Minibinder variants against a Dialister multidrug transporter

The target is a Dialister protein annotated as a multidrug transporter, and the sequence used here may be a single domain of it. The site is a mostly helical surface, with hydrophobic side chains flanked by arginines and acidic residues.

Target sequence: MLFRGDPSEKDWQLFRKKIRGWQDAYMGKLVQEYMEILQKDVSASERFWTLEERIKKDRKNPGLIVEMSRRRLLSNLANLAAYGVIHKSDLEEFSDKMKKDIEEIMDYNGIDYK

Starting minibinder, 66 residues: MTPAEELYQLFLDKSGDEEAAARAVRLIEEGDQDAAYDTIVEASGHEPEELLYKHVALVVKYRRSQ

The predicted pose of the binder on its target:
Amino acid sequence: MLFRGDPSEKDWQLFRKKIRGWQDAYMGKLVQEYMEILQKDVSASERFWTLEERIKKDRKNPGLIVEMSRRRLLSNLANLAAYGVIHKSDLEEFSDKMKKDIEEIMDYNGIDYK
Amino acid sequence: MTPAEELYQLFLDKSGDEEAAARAVRLIEEGDQDAAYDTIVEASGHEPEELLYKHVALVVKYRRSQ
Repeated sequence: MLFRGDPSEKDWQLFRKKIRGWQDAYMGKLVQEYMEILQKDVSASERFWTLEERIKKDRKNPGLIVEMSRRRLLSNLANLAAYGVIHKSDLEEFSDKMKKDIEEIMDYNGIDYK
Repeated sequence: MTPAEELYQLFLDKSGDEEAAARAVRLIEEGDQDAAYDTIVEASGHEPEELLYKHVALVVKYRRSQ
């Protein structure tokens, strides 16, 4: 049975190939920001609790915890873009329909998507 | 309107079914976006025009408001 909401096989295979690299690059950015928190000229307890709150927030980022489902591909890509995990250039190899759909979702939400 | 209210209105506009629309919004709030979509398609008897794209846009809005 062909479900209309399913993505093209090309787009799905591209996502599977790329998602781990995207998440790792983003986590590298987060680790750098955590180091900055820890280096601030404030008390040790302030640095500890600021970091804990930041990690707690980041654990909720949809781009770090992704359900590997074909049906969720549009939502997953939209969330990754909305939270800055991926950018417009990261979708270059995806279908024109997918690229257009993501851009329209970003525009609807007022998200600067480059 | 809140993003949840916008989702309700989208789902009601597409299905014509208040109970299905309310149930779909609750499923979004529980994190089961696929079940919400299926609920509206089932209530409509067909796949409503532009539902996939529009509900994804609103779910992004909903999640960012949480």

All structures and binding effects described here are computed, and none is measured. At the start, Val56 and Ala57 on binder helix 4 lie against target Leu74, Ser75, Ile105 and Tyr108. On binder helix 3, Gln33 hydrogen-bonds to target Ser75 and Asp38 forms a salt bridge with target Arg71. Each step edits the incumbent, the best design so far.

1. Introducing phenylalanine in place of both Val56 and Leu58 is predicted to lower binding. In the incumbent, these helix 4 residues cover target Leu74, Ser75, Ile105 and Tyr108. The variant cannot be placed reliably on the target, so crowding by the rings is only an inference. Neither edit is kept.

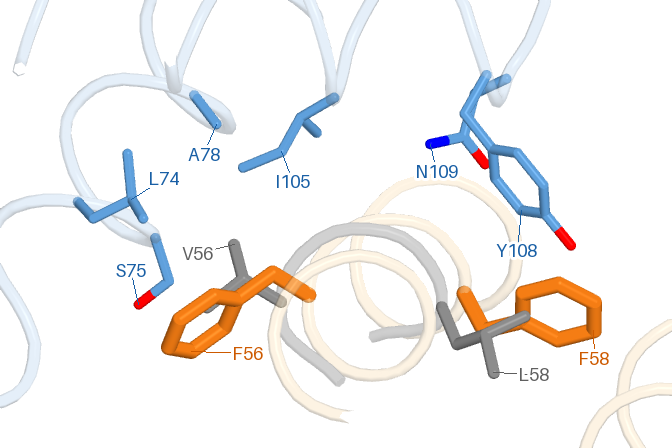
Phenylalanine in place of binder Val56 and Leu58, with old side chains gray, new ones orange, and target residues including Leu74, Ile105 and Tyr108 blue. Dashes in these pictures mark polar contacts in a single prediction; the text goes by what most predictions agree on, which may be fewer bonds.

2. The variant with glutamate in place of Gln33 and aspartate in place of Glu47 is classed, by prediction, as affinity-reducing. Binder Gln33 hydrogen-bonds to target Ser75, and Glu47, in a binder loop, pairs with target Arg4. No dependable complex emerges. Losing the amide donor or shortening the acid's reach could be responsible, and both edits are dropped.

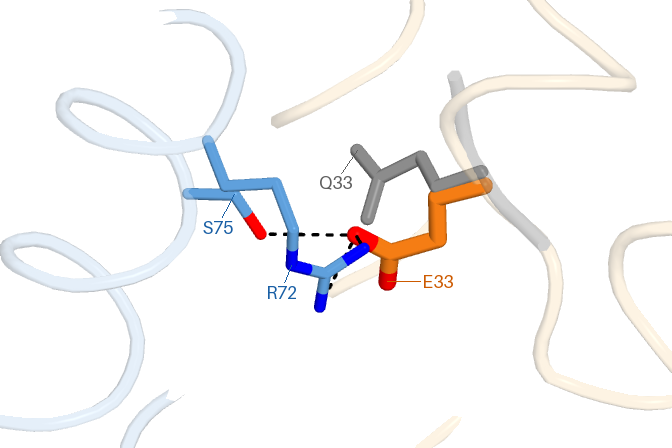
Glutamate in place of binder Gln33, beside target Arg72 and Ser75.

3. With glutamate in place of Asp34 on helix 3, predicted binding is about the same. The aspartate rests against target Arg71, while the longer glutamate also reaches target Arg72 and hydrogen-bonds to target Ser69. Binder Tyr53, however, loses its packing on target Glu104 and Ile105, which may offset the gains. Asp34 stays.

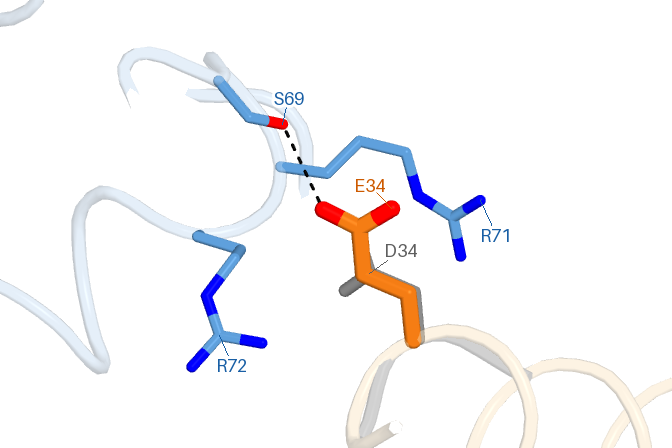
Glutamate in place of binder Asp34, with target Ser69, Arg71 and Arg72.

4. With arginine in place of Asp34 and leucine in place of Val60, computed affinity comes out far behind the incumbent's. Binder Asp34 adjoins target Arg71, and Val60 on helix 4 meets target Asn109. The variant's position is uncertain, but a positive charge beside the target's arginines is a plausible liability. The pair is discarded.

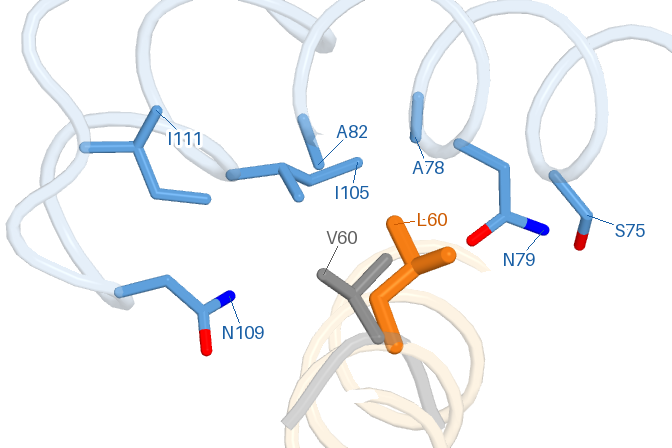
Leucine in place of binder Val60, laid onto the incumbent's pose near target Ala82, Ile105 and Asn109.

5. When serine goes in place of Gln33 and tryptophan in place of Ala57, modelled binding declines sharply. Binder Ala57 sits against target Ile105 and Tyr108, with a backbone hydrogen bond to target Asn109. An indole may not fit there, and serine may fall short of target Ser75, though there is no trustworthy structure to check. The incumbent stands.

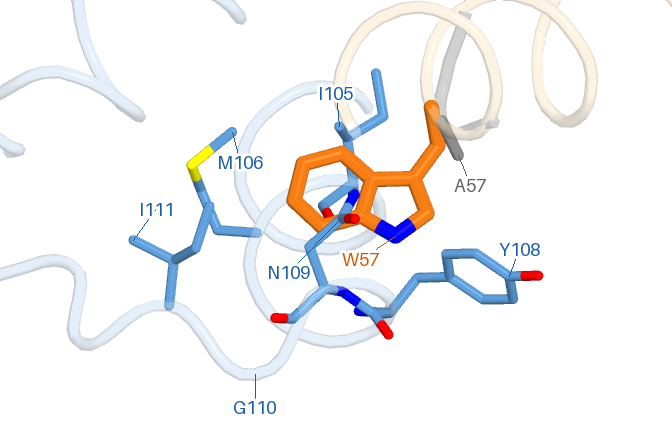
Tryptophan in place of binder Ala57, laid onto the incumbent's pose near target Ile105, Tyr108 and Asn109.

6. Leucine in place of Tyr53, compared with the incumbent, is predicted to enhance affinity. This helix 4 position keeps its contact with target Ile105 and trades target Glu104 for Asp101. Binder Leu52 also reaches target Leu74, and binder Glu47 hydrogen-bonds to the backbone of target Arg4. The smaller aliphatic side chain may let the helix seat more snugly. Leu53 is carried forward.

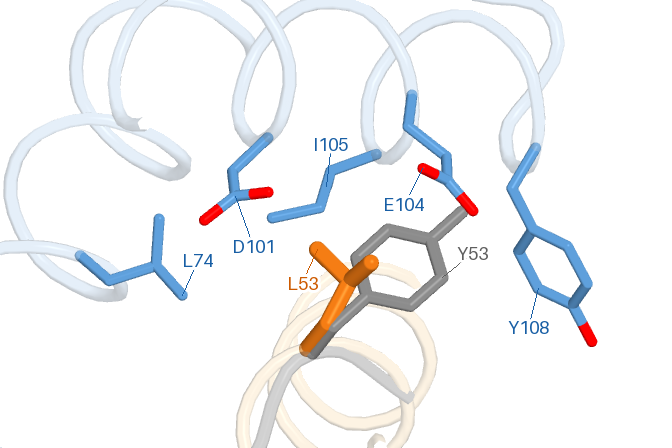
Leucine in place of binder Tyr53, among target Leu74, Asp101, Glu104 and Ile105.

7. Introducing phenylalanine in place of both Ala57 and Arg64 is expected to lower binding greatly. Binder Arg64, at the end of helix 4, touches target Ile111 in the incumbent. The variant has no reliable binding mode. As in step 5, a ring at binder position 57 may crowd target Ile105 and Tyr108, but neither step isolates that edit. Both edits are dropped.

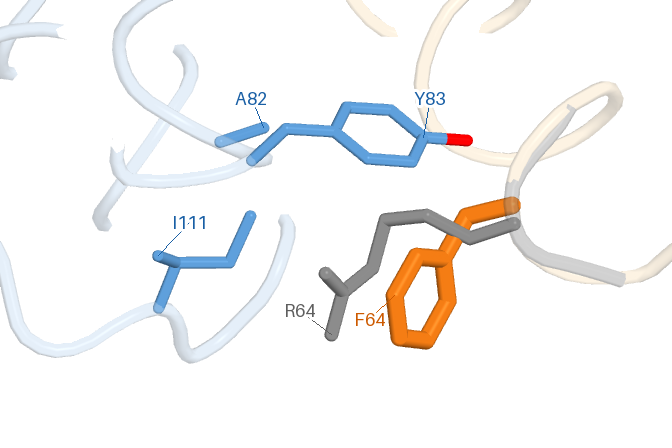
Phenylalanine in place of binder Arg64, laid onto the incumbent's pose near target Ala82, Tyr83 and Ile111.

8. The variant with tyrosine in place of Leu53 and valine in place of Ala57 is predicted to be strongly affinity-reducing. Both positions keep their partners, and the tyrosine adds a hydrogen bond to target Glu104, yet binder Glu6 and Leu58 lose hold of target Tyr108. Undoing step 6 probably explains part of the loss, and valine may add to it. The incumbent remains.

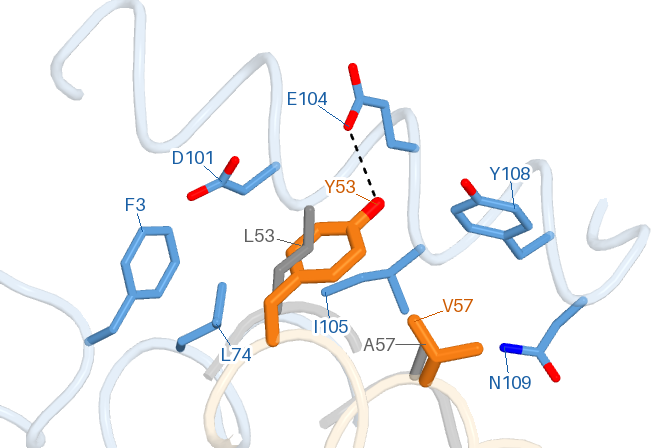
Tyrosine in place of binder Leu53 and valine in place of Ala57, with target Glu104, Ile105 and Tyr108.

9. With leucine in place of Glu47 and methionine in place of Leu53, modelled binding is much weaker. The binder loop exchanges hydrogen bonds to the backbone of target Arg4 and Gly5 for nonpolar contact with target Phe3. Methionine keeps target Asp101 and Ile105 and adds Glu104, while binder Glu6 loses its bond to target Tyr108. The lost hydrogen bonds may outweigh the additions. Neither edit is kept.

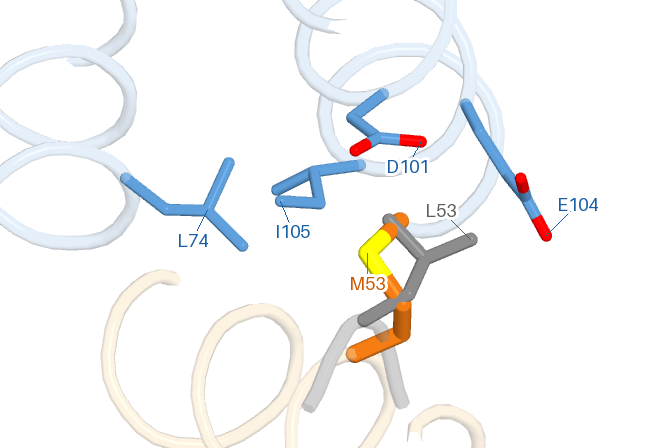
Methionine in place of binder Leu53, with target Asp101, Glu104 and Ile105.

10. With aspartate in place of both Gln33 and Glu47, predicted affinity falls far behind the incumbent's. Binder Asp33 gives up the hydrogen bond to target Ser75 and only grazes target Arg72. Binder Asp47 leaves target Arg4 and Gly5 without finding another lasting partner. Aspartate appears too short for either job, and the incumbent stands.

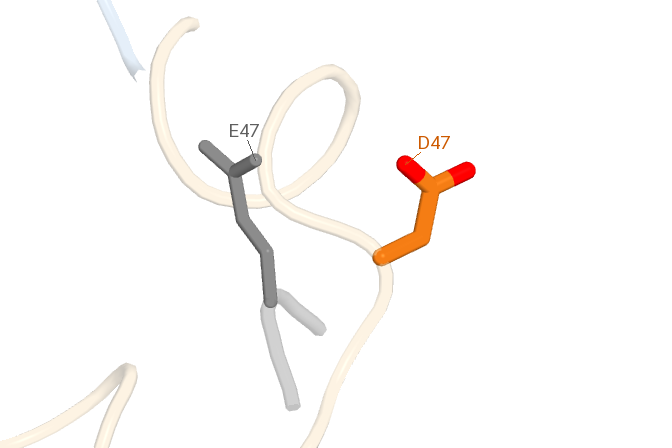
Aspartate in place of binder Glu47, with the old binder laid onto the new pose and no target residue near enough to draw.

11. When threonine goes in place of Ala57 and leucine in place of Arg64, predicted binding improves. Threonine keeps the contact with target Tyr108 and the backbone bond to target Asn109, while binder Val60 takes over the contact with target Ile105. Leucine retains target Ile111 and adds target Tyr83, a pair that plausibly suits a nonpolar side chain. The contributions cannot be separated, and both edits are carried forward.

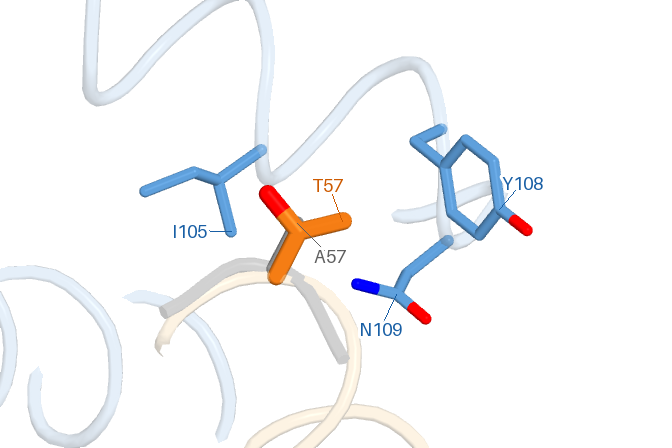
Threonine in place of binder Ala57, with target Ile105, Tyr108 and Asn109.

12. Leucine in place of Val56 together with phenylalanine in place of Leu64 is predicted to reduce affinity greatly. Both edits enlarge side chains already in contact, the first with target Leu74, Ser75 and Ile105, the second with target Tyr83 and Ile111. Overpacking is possible, but the modelled complex is too uncertain to show it. Neither edit is kept.

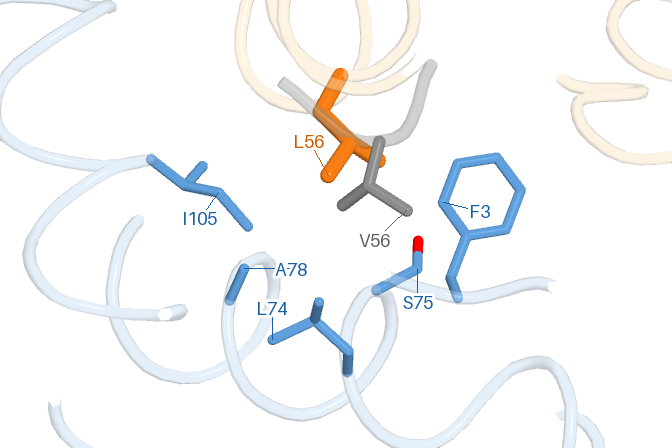
Leucine in place of binder Val56, with target Leu74, Ser75, Ala78 and Ile105.

13. Introducing glutamate in place of both Leu52 and Leu58 is expected to lower binding sharply. These helix 4 leucines rest on target Leu74 and Tyr108, respectively. No credible arrangement is found for the variant. Carboxylates are costly to strip of water and probably make poor partners for those surfaces. The leucines stay.

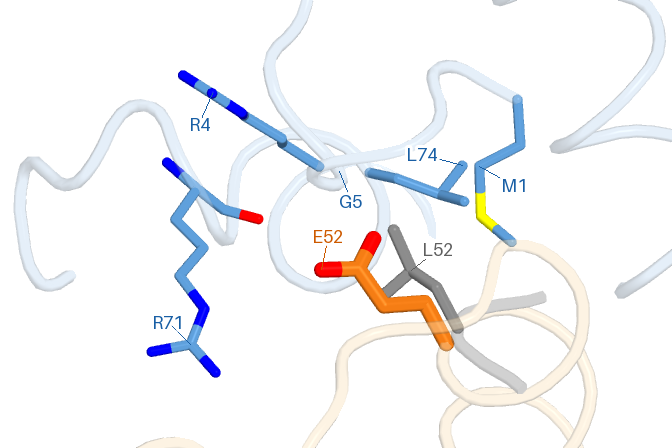
Glutamate in place of binder Leu52, near target Arg4, Gly5, Arg71 and Leu74.

14. With histidine in place of Val56, computed binding is much weaker. Valine touches target Leu74, Ser75 and Ile105, whereas histidine keeps only Leu74, and binder Leu52 loses its own contact with that residue. This single edit shows that the position is sensitive, probably because a larger, polar ring fits the mostly hydrophobic spot poorly. Val56 stays.

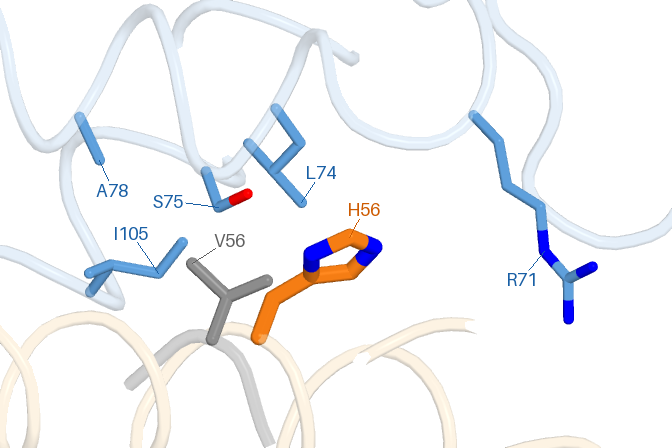
Histidine in place of binder Val56, with target Leu74, Ser75 and Ile105.

15. With phenylalanine in place of Tyr37 and leucine in place of Val60, predicted affinity comes out ahead of the incumbent's. On binder helix 3, Tyr37 has no stable partner and Phe37 merely brushes target Arg71. Binder position 60 shifts from target Ile105 to Ala82 and Asn109, while binder Leu64 releases target Ile111. Leucine's longer reach may help, although neither edit is tested alone. Both are carried forward, and the result points to Arg34 as the likelier problem in the step 4 binder.

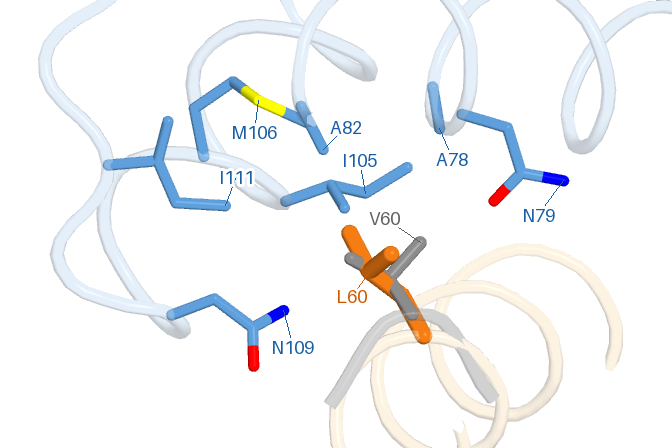
Leucine in place of binder Val60, with target Ala82, Ile105 and Asn109.

16. When aspartate goes in place of Gln33 and tryptophan in place of Lys61, modelled binding declines steeply. Binder Gln33 lies against target Arg72 and bonds to target Ser75, while Lys61 on helix 4 only skims target Tyr108 and Asn109. The variant cannot be positioned with confidence, so a lost hydrogen bond and added bulk both remain possible causes. Neither edit is kept.

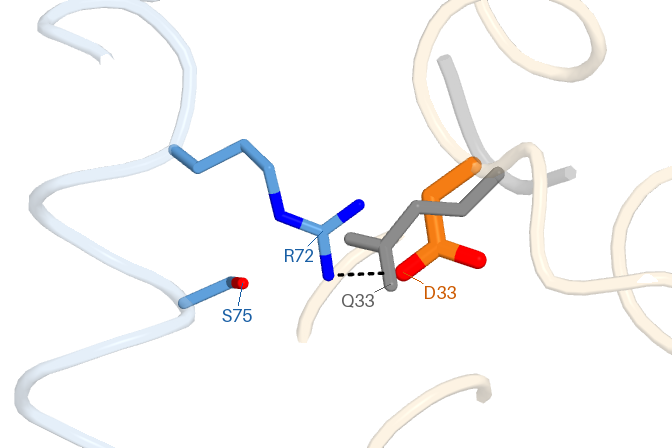
Aspartate in place of binder Gln33, beside target Arg72 and Ser75.

The best design overall is the one from step 15, carrying Phe37, Leu53, Thr57, Leu60 and Leu64. It is predicted to bind far better than the start, and its interface is modelled with confidence.

Final sequence: MTPAEELYQLFLDKSGDEEAAARAVRLIEEGDQDAAFDTIVEASGHEPEELLLKHVTLVLKYRLSQ

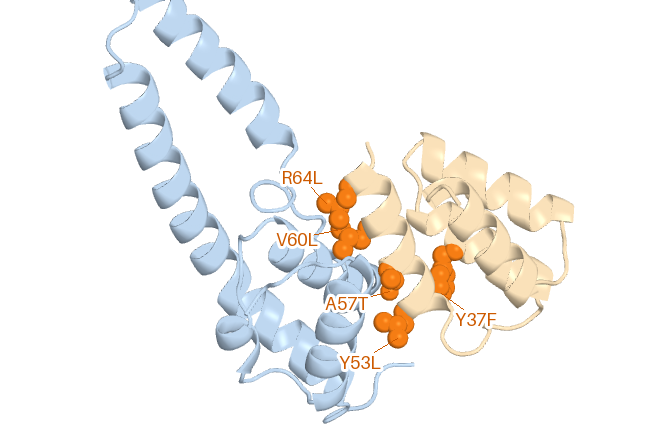
The final complex, with the target pale blue, the binder pale orange and the side chains that differ from the start as orange spheres.

The predictions favor a binder whose helix 4 presents a mostly aliphatic face. Val56 sits against target Leu74, Ser75 and Ile105. Around it, binder Leu52 meets target Leu74, Leu53 meets target Asp101 and Ile105, Leu58 meets target Tyr108, Leu60 meets target Ala82 and Asn109, and Leu64 meets target Tyr83. Binder position 57 suits alanine or threonine beside target Tyr108 and Asn109. The firmest evidence, from single edits, favors leucine over tyrosine at 53 and valine over histidine at 56.

Around that face, the favored designs keep polar side chains that reach their partners: binder Gln33 for target Ser75, binder Glu6 for target Tyr108, and acids at binder positions 34 and 38 for target Arg71. Either aspartate or glutamate serves at 34. The predictions disfavor binders with aromatic rings at 56 or 57, phenylalanine at 64, acids at 52 and 58, arginine at 34, or the tested replacements for Gln33 and Glu47, although most of these cautions rest on paired edits.